Designing a minibinder against a phage tail assembly protein

The target is a phage tail assembly protein from Gammaproteobacteria.

Target sequence: MMTTEITLDHPIEHNGEMINTLHMRRPKVKDMMRVQQLNAAKTAEQREAKMFINLCEITPEFLEEMDMADYFKLQQAYSGFLPSRSQLQEN

Starting binder: SEDFTEEEIEKAKAAFKRILSAMIKDMKENGADPKLIKLTEYNRDSGAQSRGMAKAYLEYLTKEVGKTNPKLAKKFEEYVKEFEAV

This is the structural model for those sequences.
């Protein structure tokens, strides 16, 4: 309920353990504010990565080892928490 | 020893957005998976992608579309080439 499970197509060895599943919690306003409070010289790509690190409770090193296809699965999970443009009614 | 100029970066970002908009239109017209359309809209709107990440996403999207619609995937390969030329 509170998290979305992401199964990695390309598992990662971390601290001697093979990790094949991540869990992303639903983002809250405080999550976005925390990312913004980190020094703001970062690109949007870097801020996205920090958001995923926080929501999945992983490390930057773990994220750097991820296959790009699995990274896009993180994006899919995250975008699923957001309204789509077709669901947003602009008055 | 040359970095991309601000103009070159903006051209690549604009091309990425333009190409993704065309891909989204094609996906909607062909009944593609709504979750994949939503992810593609997320990538178009975020503006977060480096050139490498943008190309990786276009290739990923093409492969995913090809699982159910090989004909559309062949069209998407042309969009990837278009982006590479920018």
């Amino acid at each position: 309920m509170m998290t979305t499970e992401i199964t990695l197509d390309h598992p990662i060895e971390h601290n001697g353990e093979m990790i094949n599943t991540l869990h992303m919690r639903r983002p809250k306003v405080k999550d976005m504010m925390r990312v913004q409070q980190l020094n703001a010289a970062k690109t949007a790509e870097q801020r996205e990565a920090k958001m995923f690190i926080n929501l999945c409770e992983i490390t930057p090193e773990f994220l750097e080892e991820m296959d790009m296809a699995d990274y896009f699965k993180l994006q899919q999970a995250y975008s699923g928490f957001l309204p789509s443009r077709s669901q947003l009614q602009e008055n | 020893s040359e970095d991309f100029t601000e103009e070159e970066i903006e051209k690549a970002k604009a091309a990425f957005k333009r190409i993704l908009s065309a891909m989204i239109k094609d996906m909607k017209e062909n009944g593609a998976d709504p979750k994949l359309i939503k992810l593609t809209e997320y990538n178009r709107d975020s503006g977060a992608q480096s050139r490498g990440m943008a190309k990786a996403y276009l290739e990923y999207l093409t492969k995913e579309v090809g699982k159910t619609n090989p004909k559309l995937a062949k069209k998407f390969e042309e969009y990837v080439k278009e982006f590479e030329a920018v």

All structures and binding outcomes here are computed predictions, not measurements.

Trial 1. Q: L36M would impair predicted recognition of the target. True? A: True, and severely. L36, in binder helix 2, only grazes target Q76, yet with methionine the model cannot place the binder reliably. So slight a contact does not explain the loss. The starting design stays.

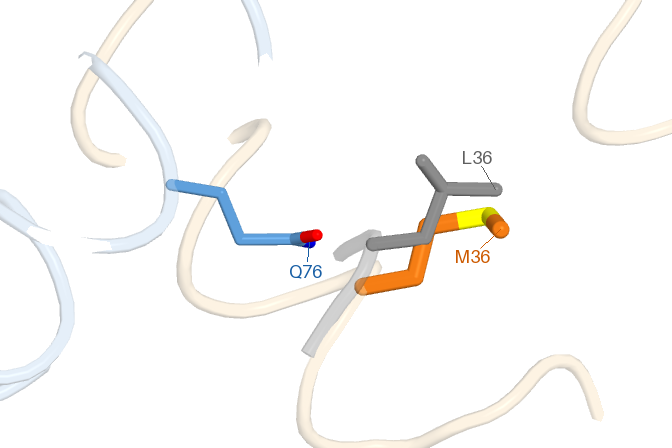
L36M near target Q76, with the old side chain gray, the new one orange and target residues blue. Dashes in these pictures mark polar contacts in a single prediction; the text follows the consensus of the predictions, so the two can differ.

Trial 2. Q: Compared with the best design so far, does the Y42F, A48F version improve predicted binding? A: No, it declines sharply, leaving no dependable binding pose. Y42, in binder helix 2, hydrogen-bonds to target E48 and rests against E48, Q75, Y78, S79 and L82. Phenylalanine lacks the hydroxyl for that bond, but extra bulk at binder loop position 48, beside target A44 and E45, could also be responsible.

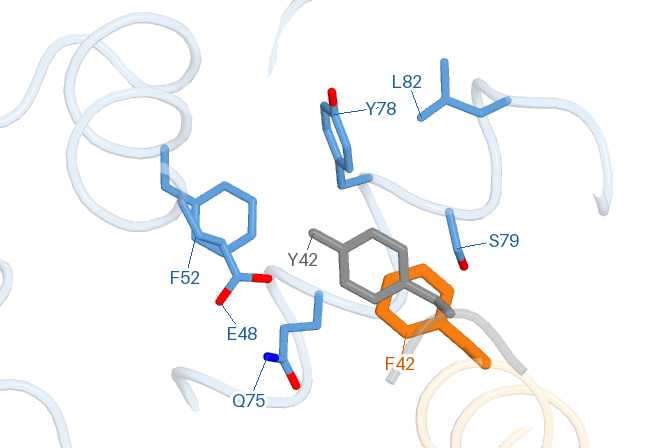
Y42F among target E48, F52, Q75, Y78, S79 and L82.

Trial 3. Q: Do Y42H and M53I weaken predicted binding? A: Yes, greatly, and the placement becomes uncertain. Histidine is shorter than tyrosine and may not reach target E48. M53, in binder helix 3, lies against target E45, M68 and Y71, where branched isoleucine might fit poorly. The effects cannot be separated.

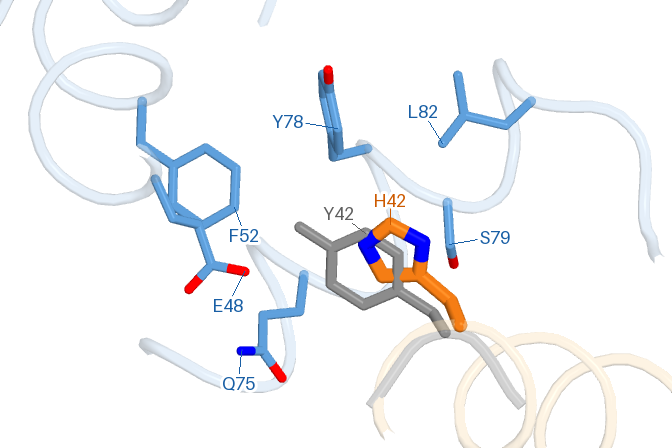
Y42H with target E48, F52, Q75, Y78, S79 and L82.

Trial 4. Q: Could L36H and A48S boost the binder's predicted affinity? A: Yes, they likely do. Binder H36 brushes target Q76 as leucine did, while S48 settles more closely against target A44. Binder K35 and E41 gain packing with target Q76 and R85 respectively, although binder S50 loses a hydrogen bond to target E45. A snugger overall fit may explain the gain. Both swaps are kept.

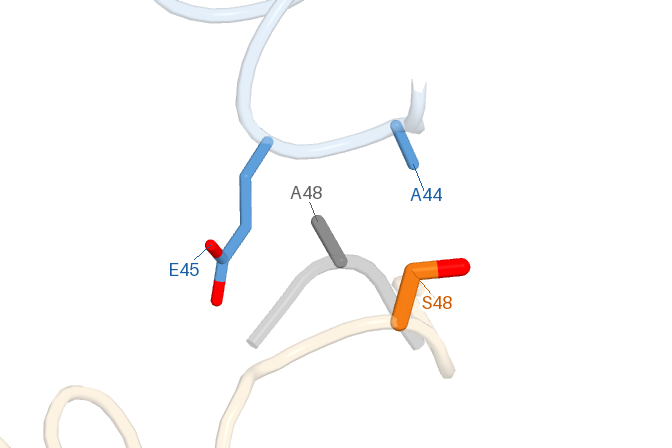
A48S beside target A44 and E45.

Trial 5. Q: L39V with S50I would impair predicted recognition. True? A: True. In binder helix 2, V39 still touches target Q75 and Q76. In the loop, I50 keeps the backbone hydrogen bond to target E45 and adds packing there. However, binder K35 and K38 lose hydrogen bonds to target Q76 and S79, perhaps because the shorter valine seats the helix differently. Neither swap is kept.

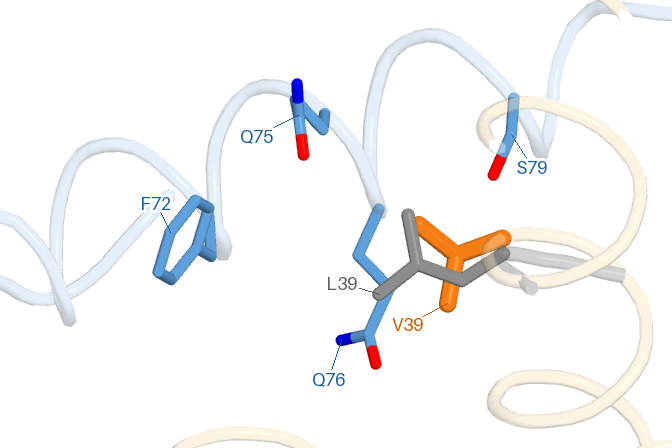
L39V with target F72, Q75, Q76 and S79.

Trial 6. Q: Against the best design so far, does the E41H, D45V version improve predicted binding? A: No, it falls steeply, and no convincing complex forms. Both positions in binder helix 2 meet target R85, E41 through packing and D45 through a salt bridge. Removing both negative charges probably leaves that arginine without a suitable partner.

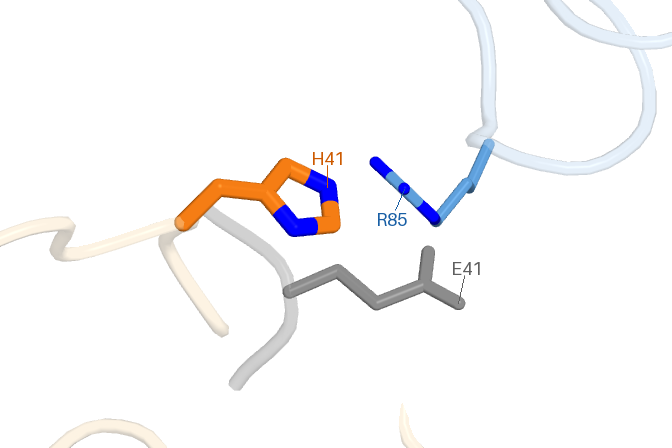
E41H near target R85.

Trial 7. Q: Does S46K weaken predicted binding? A: No, it strengthens it. S46, in binder helix 2, had no consistent contact with the target. Lysine reaches target E48, lying against it and forming a salt bridge, and binder S50 regains its hydrogen bond to target E45. Length and positive charge appear to suit this acidic patch. S46K is carried forward.

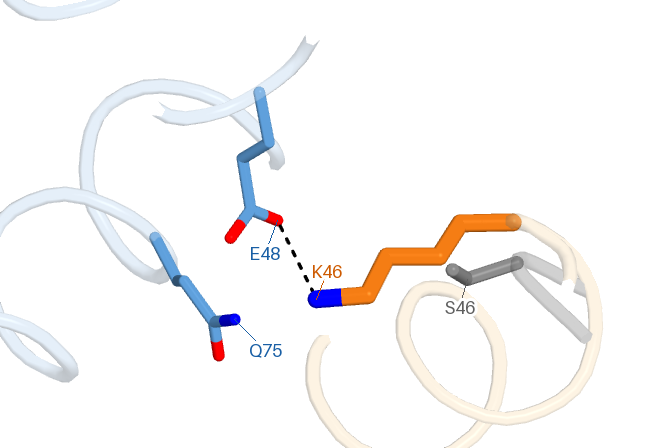
S46K with target E48 and Q75.

Trial 8. Q: Could K35F and K46R boost predicted affinity? A: No, they likely reduce it greatly. Binder R46 forms salt bridges with both target E45 and E48, and the neighboring loop gains contacts. But F35 loses the backbone hydrogen bond to target Q76, and binder E41, S50 and Y60 lose contacts with target R85, E45 and A69 respectively. Either swap may be responsible, and extra salt bridges evidently do not guarantee a better prediction.

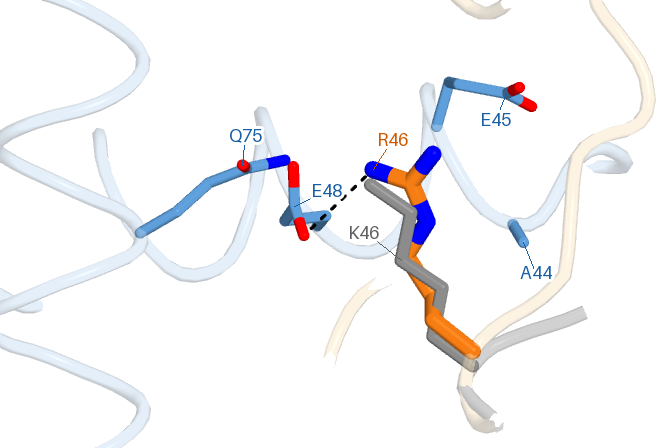
K46R with target A44, E45, E48 and Q75.

Trial 9. Q: S50T would impair predicted recognition. True? A: Not true; recognition stays about level. Binder S50 hydrogen-bonds to target E45 through its backbone and side chain, whereas threonine only skims that residue. These loop bonds therefore seem dispensable. With no gain, serine stays.

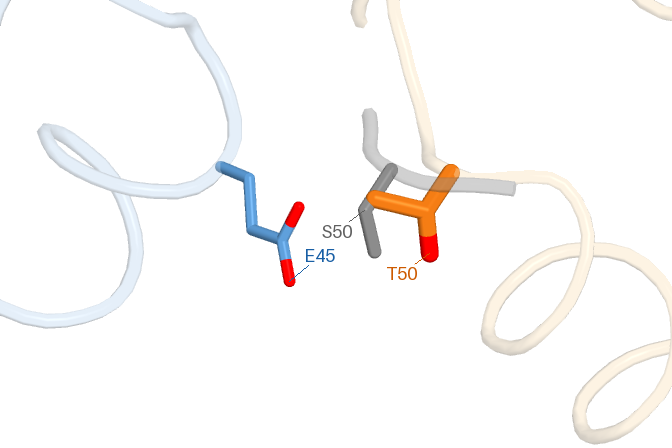
S50T beside target E45.

Trial 10. Q: Does the M53S version improve predicted binding over the best design so far? A: No, it is on a par. Serine gives up methionine's packing against target E45, M68 and Y71 and hydrogen-bonds to E45 instead, while binder S50 loses both its bonds to that glutamate. A large hydrophobic side chain seems optional at position 53, though methionine stays.

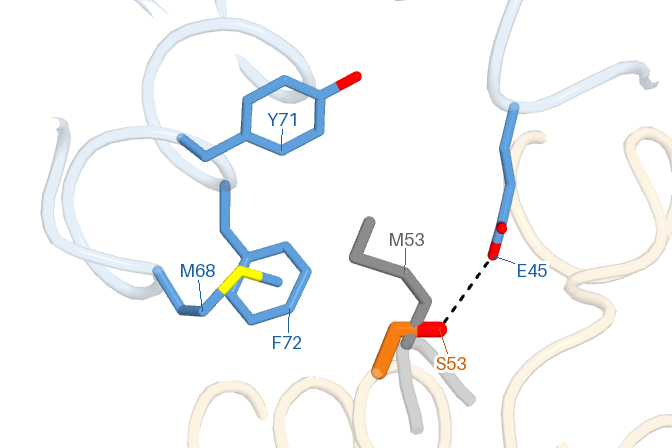
M53S with target E45, M68, Y71 and F72.

Trial 11. Q: Do S48A and Y60I weaken predicted binding? A: Yes, by a large margin. Binder position 48 touches the target only lightly either way. In binder helix 3, I60 keeps tyrosine's contacts with target A69 and F72 and adds M68, while binder S50 loses a hydrogen bond to target E45. Losing the aromatic ring or the serine hydroxyl may matter, but the contacts do not explain so large a drop.

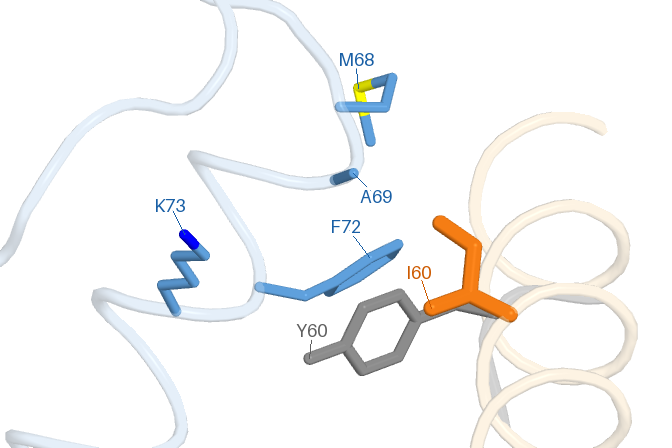
Y60I with target M68, A69, F72 and K73.

Trial 12. Q: Could Y42Q and K46Y boost predicted affinity? A: No, they likely cut it drastically, and the model finds no trustworthy pose. Both of the binder's main links to target E48 change at once. Glutamine lacks the broad ring of Y42, and tyrosine lacks the charge of K46.

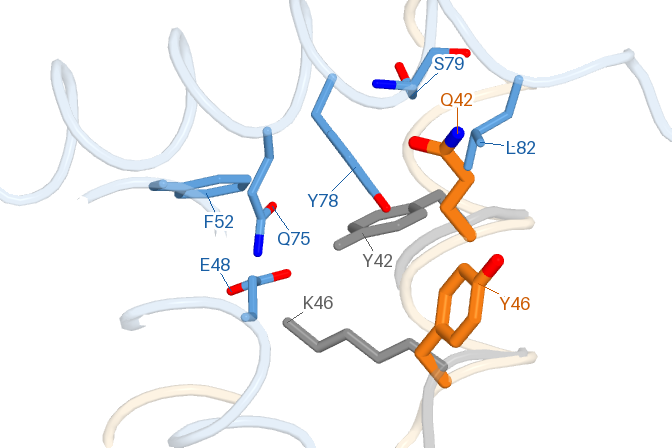
Y42Q and K46Y with target E48, F52, Q75, Y78, S79 and L82.

Trial 13. Q: G47I would impair predicted recognition. True? A: True. G47, in the binder's loop, lightly touches target A44. Isoleucine makes no lasting contact, and neighboring binder K46 stops packing against target E48. Glycine may permit a backbone turn that a branched residue resists, so it stays.

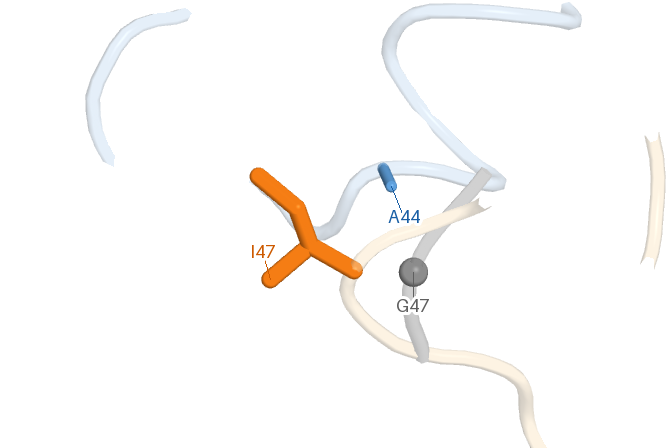
G47I near target A44.

Trial 14. Q: Relative to the best design so far, does the Y42W, A56E version improve predicted binding? A: No, it declines heavily, with no reliable placement. Tryptophan is bulkier than binder Y42 and lacks its hydroxyl. A56, in binder helix 3, sits against target F72, where glutamate would press a charge onto a hydrophobic ring. Either change could be disruptive.

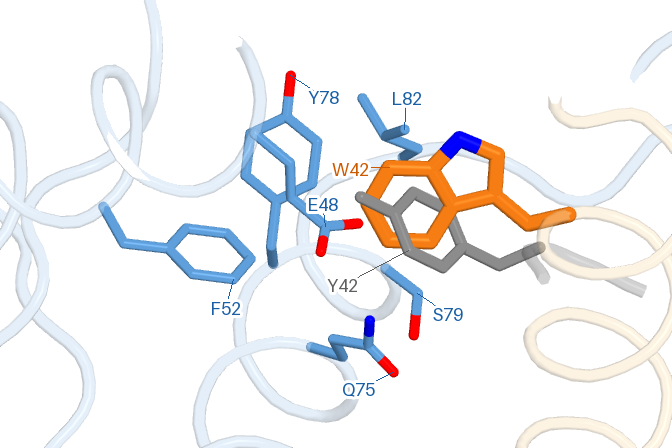
Y42W among target E48, F52, Q75, Y78, S79 and L82.

Trial 15. Q: Do Q49S and Y57F weaken predicted binding? A: No, they strengthen it. In binder helix 3, F57 lies against target F72 as tyrosine did, so the hydroxyl seems unnecessary. In the loop, where Q49 only grazed target E45, S49 makes a backbone hydrogen bond to it. Binder S48 also bonds to E45 and K46 gains packing with target A44, while binder S50 and K38 lose bonds to target E45 and S79 respectively. The loop's new grip may help, but neither swap is tested alone. Both are kept.

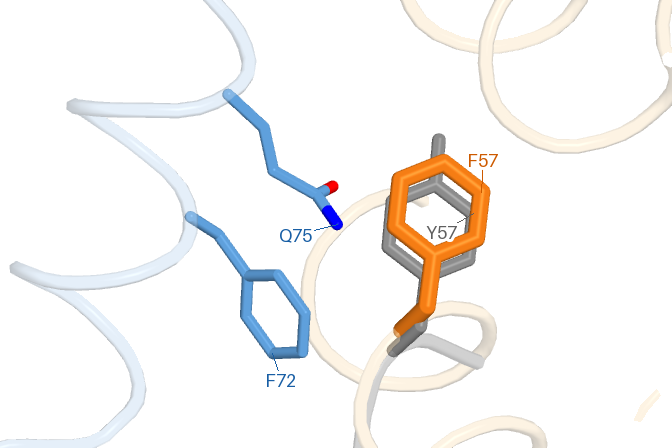
Y57F with target F72 and Q75.

Trial 16. Q: Could E41D and S48N boost predicted affinity? A: No, they likely lower it sharply, leaving the pose in doubt. Aspartate keeps the charge of binder E41 but may be too short to lie against target R85. Asparagine may disturb the hydrogen bond from binder position 48 to target E45.

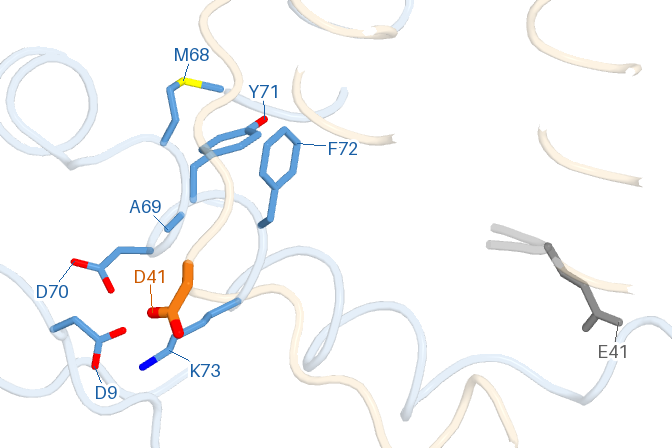
E41D, shown with target D9 and M68 through K73.

Trial 17. Q: E41R with D45T would impair predicted recognition. True? A: True, severely, and no credible pose emerges. Threonine cannot form the salt bridge from binder D45 to target R85. Arginine at position 41 adds a positive charge where binder R44 already sits close to R85, so repulsion is plausible. Both swaps are dropped.

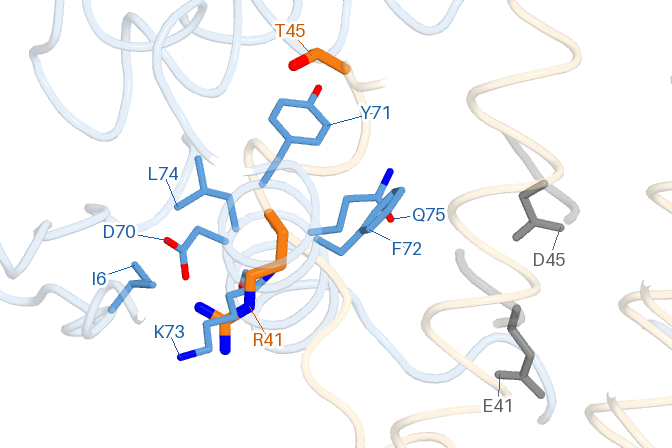
E41R and D45T, shown with target I6 and D70 through Q75.

The best design overall comes from trial 15 and carries L36H, S46K, A48S, Q49S and Y57F. It is predicted to bind far better than the start, with a confidently modelled interface.

Final binder: SEDFTEEEIEKAKAAFKRILSAMIKDMKENGADPKHIKLTEYNRDKGSSSRGMAKAFLEYLTKEVGKTNPKLAKKFEEYVKEFEAV

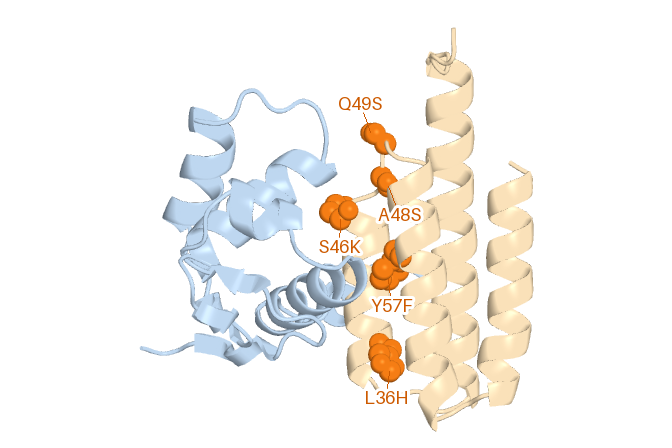
The final complex, with the target pale blue, the binder pale orange and side chains that differ from the start as orange spheres.

The predictions favor an interface centered on binder Y42, whose ring lies among target Q75, Y78, S79 and L82 and whose hydroxyl can reach target E48. Every replacement fares much worse, though each comes with a second swap. Along the same helix, binder K35, K38, L39 and N43 engage target Q75, Q76, S79 and L82.

They also favor complementary charges: lysine at binder position 46 beside target E48, and acidic E41 and D45 facing target R85. The binder's loop does best with small residues, G47 for flexibility and S48 and S49 for hydrogen bonds to target E45. Target F72 is covered by binder A56, F57 and Y60, which suggests a need for nonpolar and aromatic surfaces there. Binder positions 50 and 53 tolerate threonine and serine respectively.

The predictions argue against methionine at binder position 36 and isoleucine at 47. Less certainly, since the evidence comes from paired swaps, they discourage replacing Y42 or Y60, removing the acidic pair near target R85, and placing a charge against target F72.